Biochemist: The target is a DUF5615 domain-containing protein: MRFLLDESVEFRIATYLAQLGHDVRSIACDYSPGIKDHEVLALAQSEQRILITNDRDFGELIFRQALPHCGVILLRLPYPDLAPKLERLRVALERYSPDTGQFLVVTPRSIRVRRSHRH

The starting antibody Fv, numbered sequentially along each chain, is: VH: EVQLVQSGAEVKKPGSSVKVSCKASGGTFRRSFVSWVRQAPGQGLEWMGGIKIIFGTINYAQKFQGRVTITADESTSTAYMELSSLRSEDTAVYYCAREDYLASSPRDAEVSWGQGTLVTVSS VL: NFMLTQPHSVSESPGKTVTISCTRSSGSIDMMPVYWYQQRPGSAPTTVIYRNVFRQSGVPDRFSGSIDSSSNSASLTISGLKTEDEADYYCQSADSDNTVEVFGGGTKLTVL

Predicted structure:
Amino acid sequence: MRFLLDESVEFRIATYLAQLGHDVRSIACDYSPGIKDHEVLALAQSEQRILITNDRDFGELIFRQALPHCGVILLRLPYPDLAPKLERLRVALERYSPDTGQFLVVTPRSIRVRRSHRH
Amino acid sequence: EVQLVQSGAEVKKPGSSVKVSCKASGGTFRRSFVSWVRQAPGQGLEWMGGIKIIFGTINYAQKFQGRVTITADESTSTAYMELSSLRSEDTAVYYCAREDYLASSPRDAEVSWGQGTLVTVSS
Amino acid sequence: NFMLTQPHSVSESPGKTVTISCTRSSGSIDMMPVYWYQQRPGSAPTTVIYRNVFRQSGVPDRFSGSIDSSSNSASLTISGLKTEDEADYYCQSADSDNTVEVFGGGTKLTVL
Repeated sequence: MRFLLDESVEFRIATYLAQLGHDVRSIACDYSPGIKDHEVLALAQSEQRILITNDRDFGELIFRQALPHCGVILLRLPYPDLAPKLERLRVALERYSPDTGQFLVVTPRSIRVRRSHRH
Repeated sequence: EVQLVQSGAEVKKPGSSVKVSCKASGGTFRRSFVSWVRQAPGQGLEWMGGIKIIFGTINYAQKFQGRVTITADESTSTAYMELSSLRSEDTAVYYCAREDYLASSPRDAEVSWGQGTLVTVSS
Repeated sequence: NFMLTQPHSVSESPGKTVTISCTRSSGSIDMMPVYWYQQRPGSAPTTVIYRNVFRQSGVPDRFSGSIDSSSNSASLTISGLKTEDEADYYCQSADSDNTVEVFGGGTKLTVL
């Protein structure tokens, strides 16, 4: 799969995904500083990358402002250590259906698809 | 493989400037993050600044802000570092290092080093 | 700003394993990539490990990099130690904004 990590995501997650053979880019390391959230989403769309983020504000951009995307994985994982965060991400990726463009919300207890409530 | 060839050693007087070149061959120069790193005699490595070529983004270590200028010329695949107002403490070997940071994944972002350029500042 | 702290020196016998630590003083070691460089006396540095764990081309697989969140540190591990591994080793990482790079103080590895 192809991923884009926004600046909120630990670079060790990029390392993990790359070791699994995924095509990964990181906003923190691989792009110009000061990129805003709507620009990050536009980059993910233009490069056909699934966005991984800790930032809830992408929900606003997608569900209220209807901005296009190729898929989003929102991590809501308040772990101090990375290992349990990586395990939850692994589980989410096994359940993720490529080409669906789904918005997943990953918590310690659940992985759910977020949908527009108006459609 | 990427090779980095730096300009030759220089002897400078205090108060003057030096400009060191770093010519890249192999790889894609536009995808480079080029850093300048110095090493005073018997000392460790010290980052001076760097340039992300495709974005034109330049950052300097605070210690060198105002004295160092980093530029690049894509047509010759060459990066430059100019250090002004030289002091005897600026006597060091100056290295360039290049990361292919826009490689398609972190696995491909290898780092190459130049051979170093000795700059001696003496009265 | 932050610092990367390395032991000043380490030593070990040929054939054994050595680990060189690199501890970040502030901010999480997990957020930015860590690099490892080798420098023999009188020579330019060469890259051993880039982006936390990846070996530079030509580097033997007995060299490995790792990250430990709980100690906020990175480590370079050299197994099957050889006399040719005797060198200075430096770690490097960036600040949280990815605007400033910082080197560790360096570690002299002696192989006895």

Structural biologist: All the structures and effects here are model predictions, untested by experiment.

Biochemist: What happens with H:A103→Y and H:S104→M in the heavy chain, plus L:R51→M and L:N52→E in the light?

Structural biologist: Computed binding goes down sharply. Originally, L:R51 lies against target F11 and forms a salt bridge with target D30, L:N52 hydrogen-bonds to target T15, and the heavy-chain pair only graze the strand around target R25. The mutant has no reliable pose, and the blame cannot be divided among its edits. The start remains the working design.

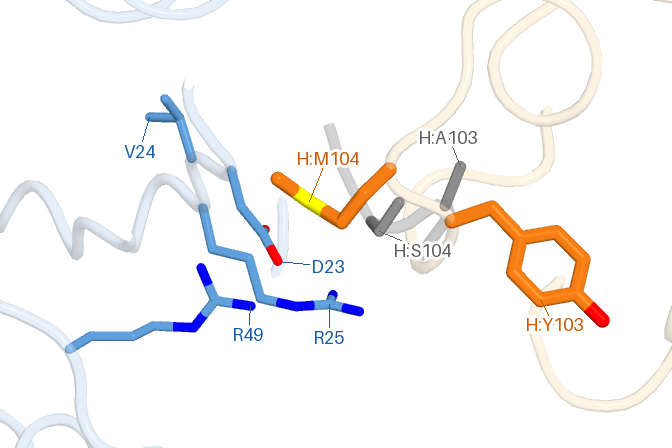
H:S104→M and H:A103→Y overlaid on the earlier pose, with old side chains gray, new ones orange, and target D23, V24, R25 and R49 blue. Only one of the repeated predictions is pictured each time, with dashes for its possible hydrogen bonds; the text counts only contacts that most of the models share.

Biochemist: What about L:D30→L?

Structural biologist: It is predicted to destabilize the complex greatly. The aspartate sits against target E10 and R12, pairs its backbone with those of F11 and R12, and forms a salt bridge with R12. Leucine cannot complement that positive charge, which may explain the loss, though the mutant's placement is uncertain.

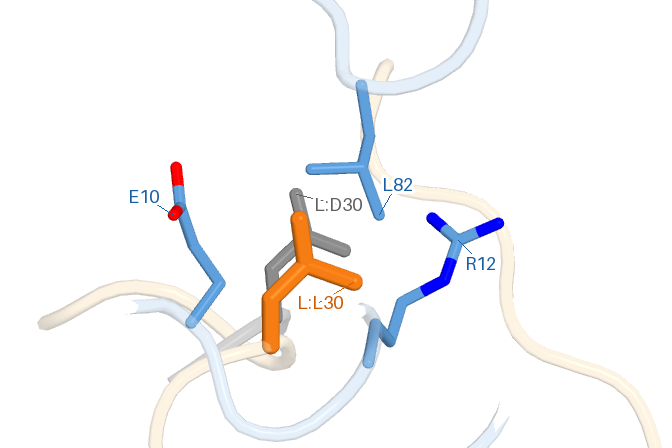
L:D30→L overlaid on the earlier pose, near target E10, R12 and L82.

Biochemist: And L:D97→S?

Structural biologist: Computed binding is essentially unchanged, so the edit is not kept. Neither residue makes a lasting contact with the target from this spot in CDR-L3.

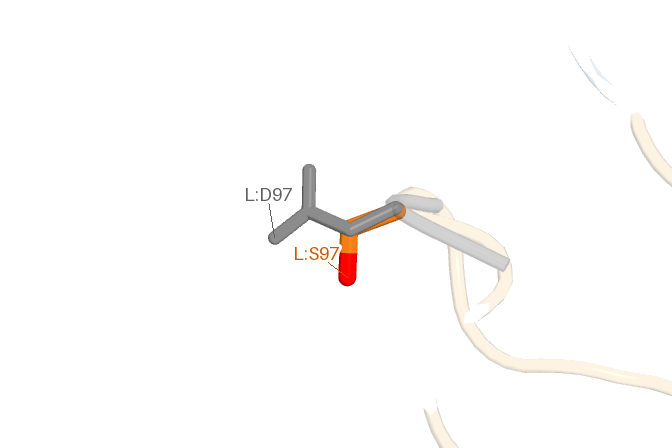
L:D97→S, with no target residue near enough to show.

Biochemist: What does H:F55→N do in CDR-H2?

Structural biologist: It scores level with the working design and is left out. Phenylalanine rests on target Y31 and S32, whereas asparagine hydrogen-bonds to S32, and L:M32 loses touch with target C29. The polar contact may roughly repay the lost packing.

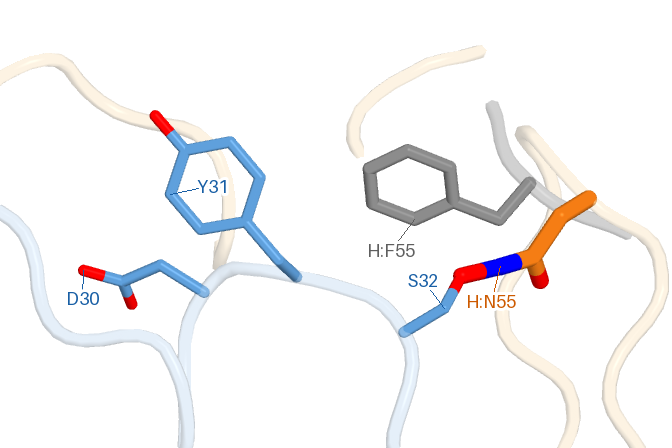
H:F55→N beside target D30, Y31 and S32.

Biochemist: How does L:V53→T fare?

Structural biologist: The modelled interaction gets much weaker. This CDR-L2 valine nestles against T15 and Q19 on a target helix. Threonine has a similar shape but swaps a methyl for a hydroxyl, which is costly to bury without a partner. That is only an inference, since the mutant cannot be placed reliably.

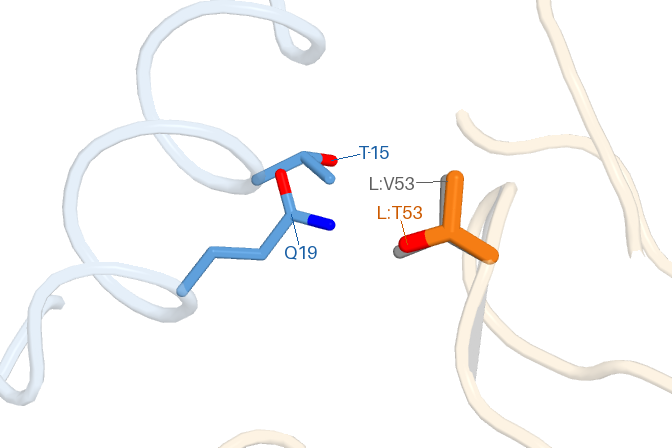
L:V53→T overlaid on the earlier pose, with target T15 and Q19.

Biochemist: And L:N98→L in CDR-L3?

Structural biologist: Predicted stability hardly moves, and asparagine stays. Its hydrogen bond to the backbone of target A28 gives way to leucine packing on the same residue, while L:M32 comes off target C29. Either kind of contact seems acceptable here.

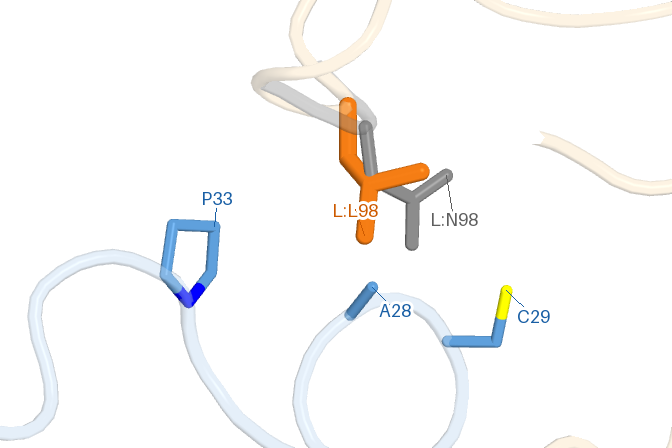
L:N98→L near target A28, C29 and P33.

Biochemist: What about H:A109→Y in CDR-H3?

Structural biologist: Computed binding goes up substantially, and this becomes the working design. Alanine has no steady contact, but tyrosine reaches target D30, lying against it and hydrogen-bonding to it. A long side chain with a donor at its tip plausibly suits that carboxylate. Elsewhere, H:K52 gains a hydrogen bond to the backbone of target C29, and L:F54 settles against target A18, while H:R107 loses its bond to the A18 backbone.

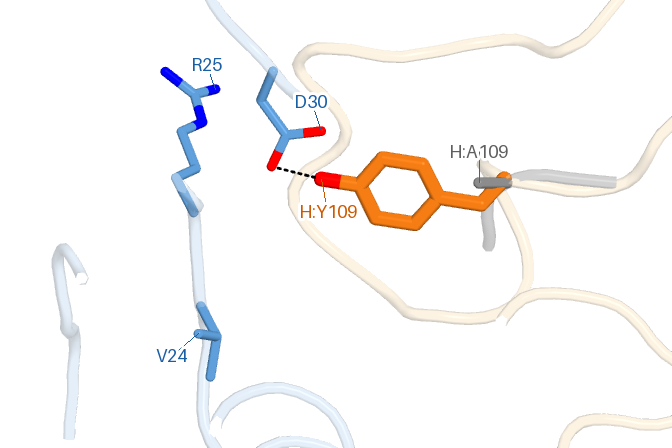
H:A109→Y with target V24, R25 and D30.

Biochemist: On that background, what does L:R51→L do?

Structural biologist: The mutant scores far below the working design. Arginine touches target F11 and pairs with target D30; with leucine, the binder adopts a different pose, and this position meets target P108. Arginine's reach and charge probably help set the orientation.

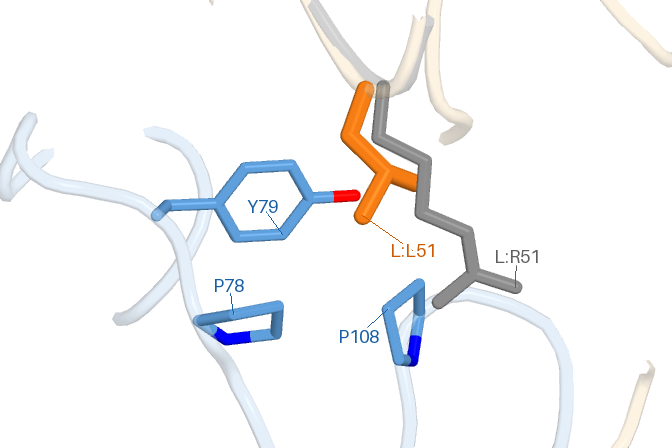
L:R51→L with the old binder overlaid on the new pose, near target P78, Y79 and P108.

Biochemist: And H:Y101→L?

Structural biologist: It is predicted to stabilize the complex and is carried forward. Both side chains lean on target D30, but the backbone of H:A103 now hydrogen-bonds to target R25. Perhaps the smaller leucine lets the loop fit more closely against that strand.

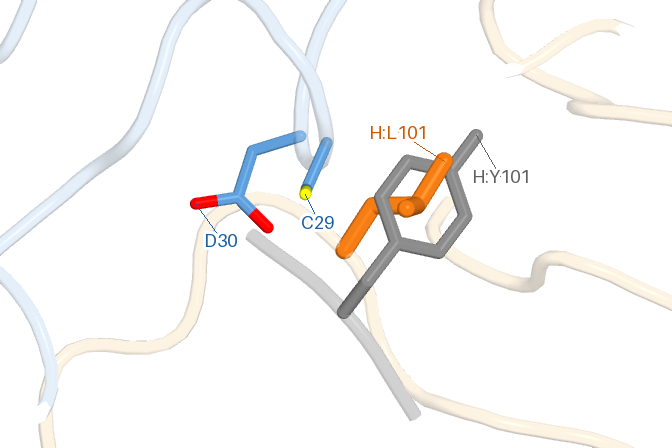
H:Y101→L beside target C29 and D30.

Biochemist: What comes of combining H:L101→I, L:M31→G, L:R51→Q and L:F54→Y?

Structural biologist: Computed binding falls steeply. In the working design, these positions cover target D30, E10, F11, A18 and Q19. Glutamine removes the charge facing target D30, and glycine removes the side chain lying on E10. Either could matter, but there is no trustworthy pose to show it.

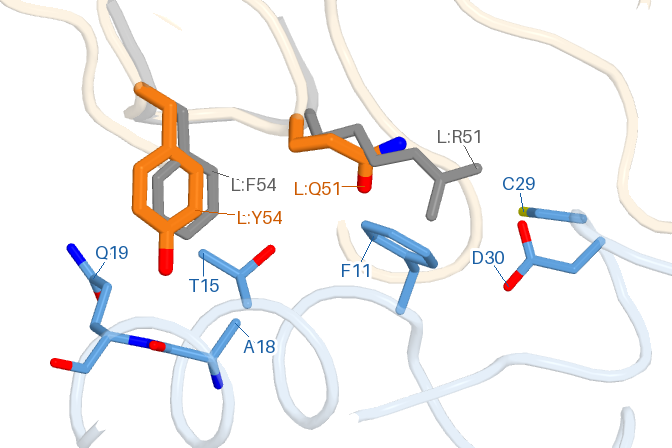
L:R51→Q and L:F54→Y overlaid on the earlier pose, with target F11, T15, A18, Q19 and D30.

Biochemist: How about H:L102→Y, H:Y109→L, L:M31→Y and L:V53→K?

Structural biologist: Together they are predicted to destabilize the complex severely. Leucine cannot make the tyrosine's hydrogen bond to target D30, lysine brings charge where valine meets target T15 and Q19, and the new tyrosines add bulk at occupied sites. With no dependable pose, these remain suspects only.

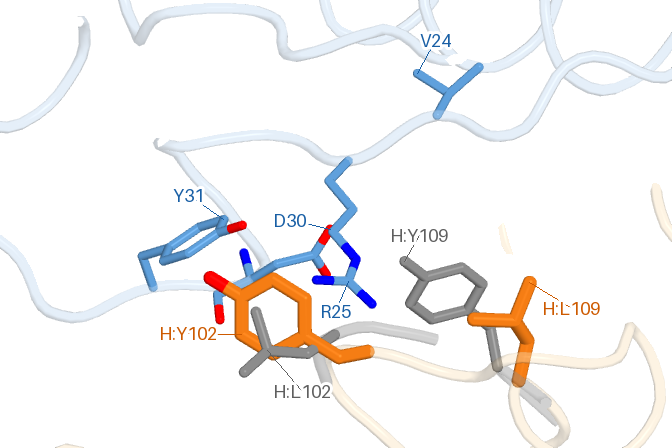
H:L102→Y and H:Y109→L overlaid on the earlier pose, near target V24, R25, D30 and Y31.

Biochemist: And H:L102→M, H:P106→N, H:Y109→L and L:N52→V?

Structural biologist: The modelled interaction gets far weaker. H:M102 still holds target R25 but gives up D30 and Y31, and H:L109 no longer reaches target D30. L:V52 touches target F11 instead of hydrogen-bonding to T15, while neither H:P106 nor its replacement makes steady contact. Thinner coverage of target D30 is a plausible cause, though no edit is isolated.

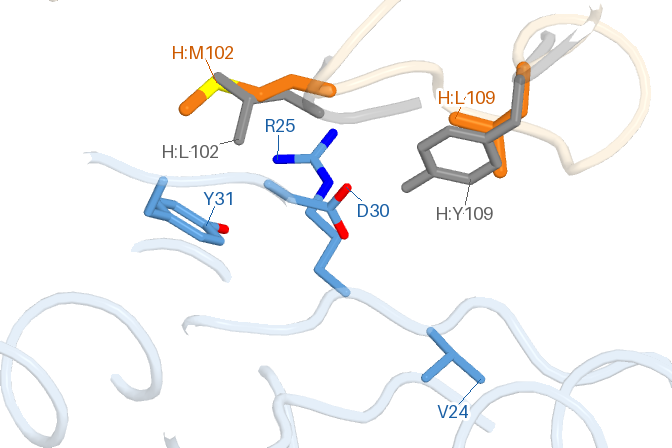
H:L102→M and H:Y109→L with target V24, R25, D30 and Y31.

Biochemist: What about L:M31→I, L:P33→E, L:R51→K and L:N52→W?

Structural biologist: That mutant scores far below the working design. The original residues gather around target F11 and T15, with L:P33 against F11 and C29. Glutamate may sit poorly on that nonpolar patch, and tryptophan may crowd the helix, but the pose is too uncertain to tell.

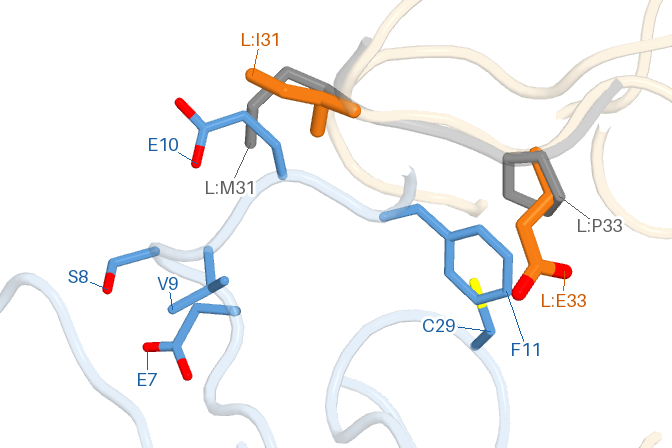
L:M31→I and L:P33→E overlaid on the earlier pose, near target V9, E10, F11 and C29.

Biochemist: And H:D100→A, H:A103→E, H:S105→T and L:E101→Y?

Structural biologist: Computed binding goes up, and all four enter the working design. Only H:E103 steadily contacts the target, keeping alanine's backbone hydrogen bond to R25. New hydrogen bonds appear elsewhere: from the H:L102 backbone to target D30, H:S104 to target D23, and the L:R51 backbone to target T15. L:N98 loses its bond to target A28. The benefit may come indirectly through loop shape, and no single edit can be credited.

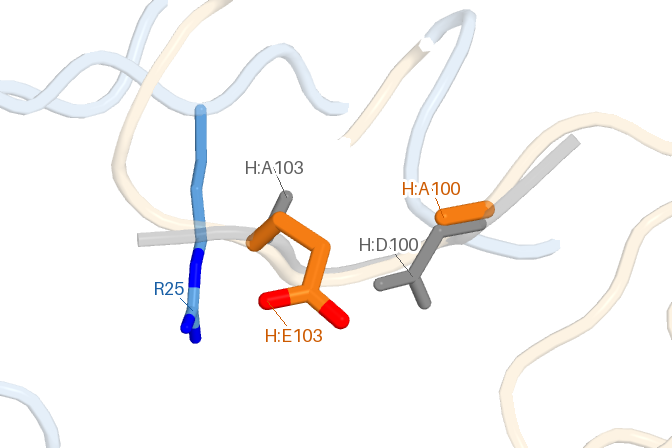
H:A103→E and H:D100→A with target R25.

Biochemist: What does H:L102→T do alone?

Structural biologist: The modelled interaction gets weaker. Leucine spans target R25, D30 and Y31, with its backbone bonded to R25 and D30, whereas threonine holds none of them. H:K52 loses its bonds to the target backbone and H:L101 leaves target D30, although L:N98 regains its bond to A28. A short, polar, beta-branched residue seems unable to seat the loop.

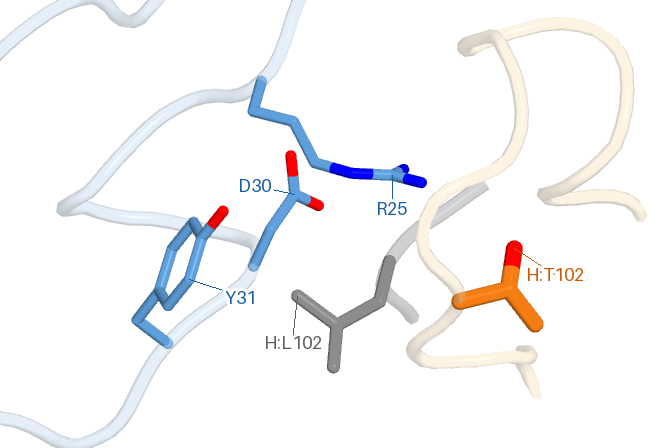
H:L102→T beside target R25, D30 and Y31.

Biochemist: How do H:K52→Y, H:L102→W, L:M31→F and L:D97→I fare together?

Structural biologist: Computed binding drops a long way. H:Y52 and H:W102 both lose target Y31, and H:W102 also loses the backbone bond to target D30. L:F31 still lies on target V9 and E10 but no longer pairs with the F11 backbone, while L:I97, like the aspartate, only brushes target P33. Neighboring CDR-H3 contacts with target D23, R25 and D30 disappear too, despite light-chain gains at A28 and C29. The larger rings may push the backbones out of alignment.

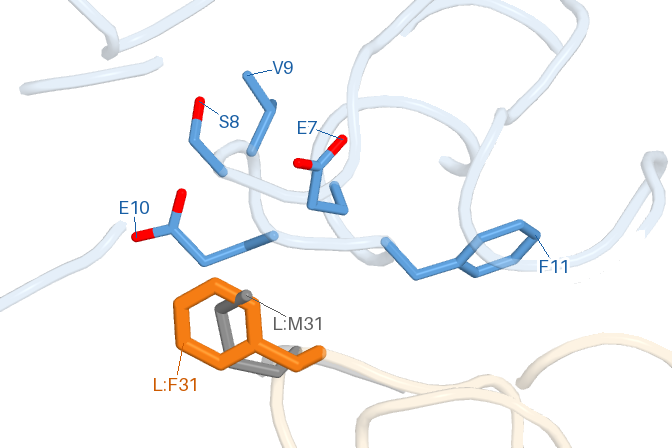
L:M31→F with target E7, S8, V9, E10 and F11.

Biochemist: And L:V53→I?

Structural biologist: It scores about the same, so valine stays. Isoleucine rests on target T15 and Q19 just as valine does. Set beside the threonine mutant, this suggests that nonpolar character matters more here than exact size.

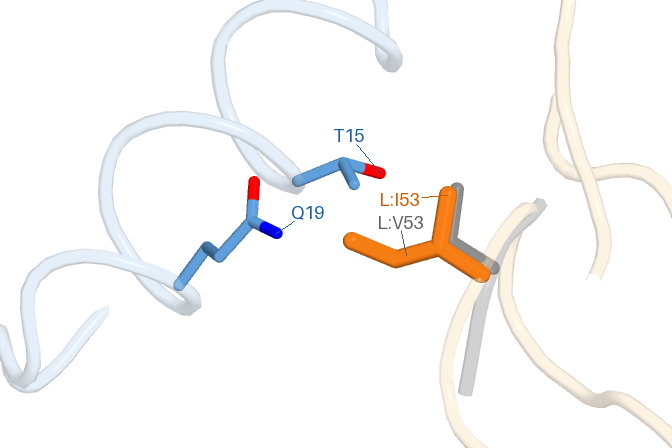
L:V53→I against target T15 and Q19.

Biochemist: Which design ranks highest overall?

Structural biologist: The one carrying H:A109→Y, H:Y101→L, H:D100→A, H:A103→E, H:S105→T and L:E101→Y. It scores far above the start and has a confidently predicted interface.

Its sequence is: VH: EVQLVQSGAEVKKPGSSVKVSCKASGGTFRRSFVSWVRQAPGQGLEWMGGIKIIFGTINYAQKFQGRVTITADESTSTAYMELSSLRSEDTAVYYCAREALLESTPRDYEVSWGQGTLVTVSS VL: NFMLTQPHSVSESPGKTVTISCTRSSGSIDMMPVYWYQQRPGSAPTTVIYRNVFRQSGVPDRFSGSIDSSSNSASLTISGLKTEDEADYYCQSADSDNTVYVFGGGTKLTVL

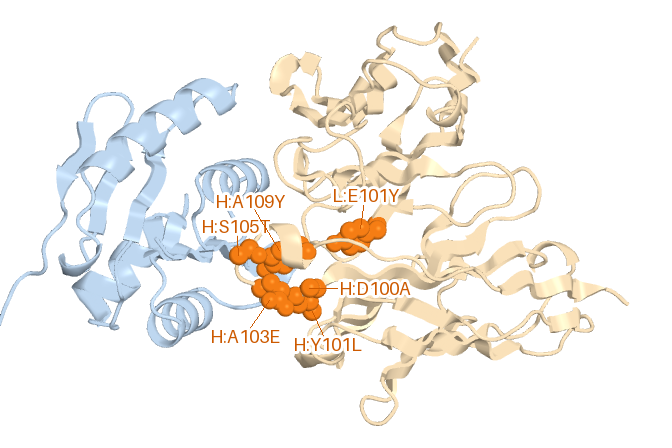
The whole final complex, with the target pale blue, the binder pale orange, and side chains that differ from the start as orange spheres.

Biochemist: So what does this target want from a binder?

Structural biologist: The predictions favor surrounding target D30 with CDR-H3: a tyrosine at H:109 to pack and hydrogen-bond, a leucine at H:101, and a leucine at H:102 that also spans target R25 and Y31. Hydrogen bonds from that loop to target D23 and R25, and from H:K52 to the target backbone, complete the patch.

On the light chain, they favor aspartate at L:30 facing target R12, arginine at L:51 beside target F11, and valine or isoleucine at L:53 against target T15 and Q19. L:M31, L:P33 and L:N52 also line this surface, though they change only in combined mutants. H:55, L:97 and L:98 each tolerate the single substitution tried.

The predictions argue against removing the charge at L:30 or L:51, making L:53 polar, or putting a short polar residue at H:102. Less certainly, they also disfavor adding several bulky rings where the interface already fits closely.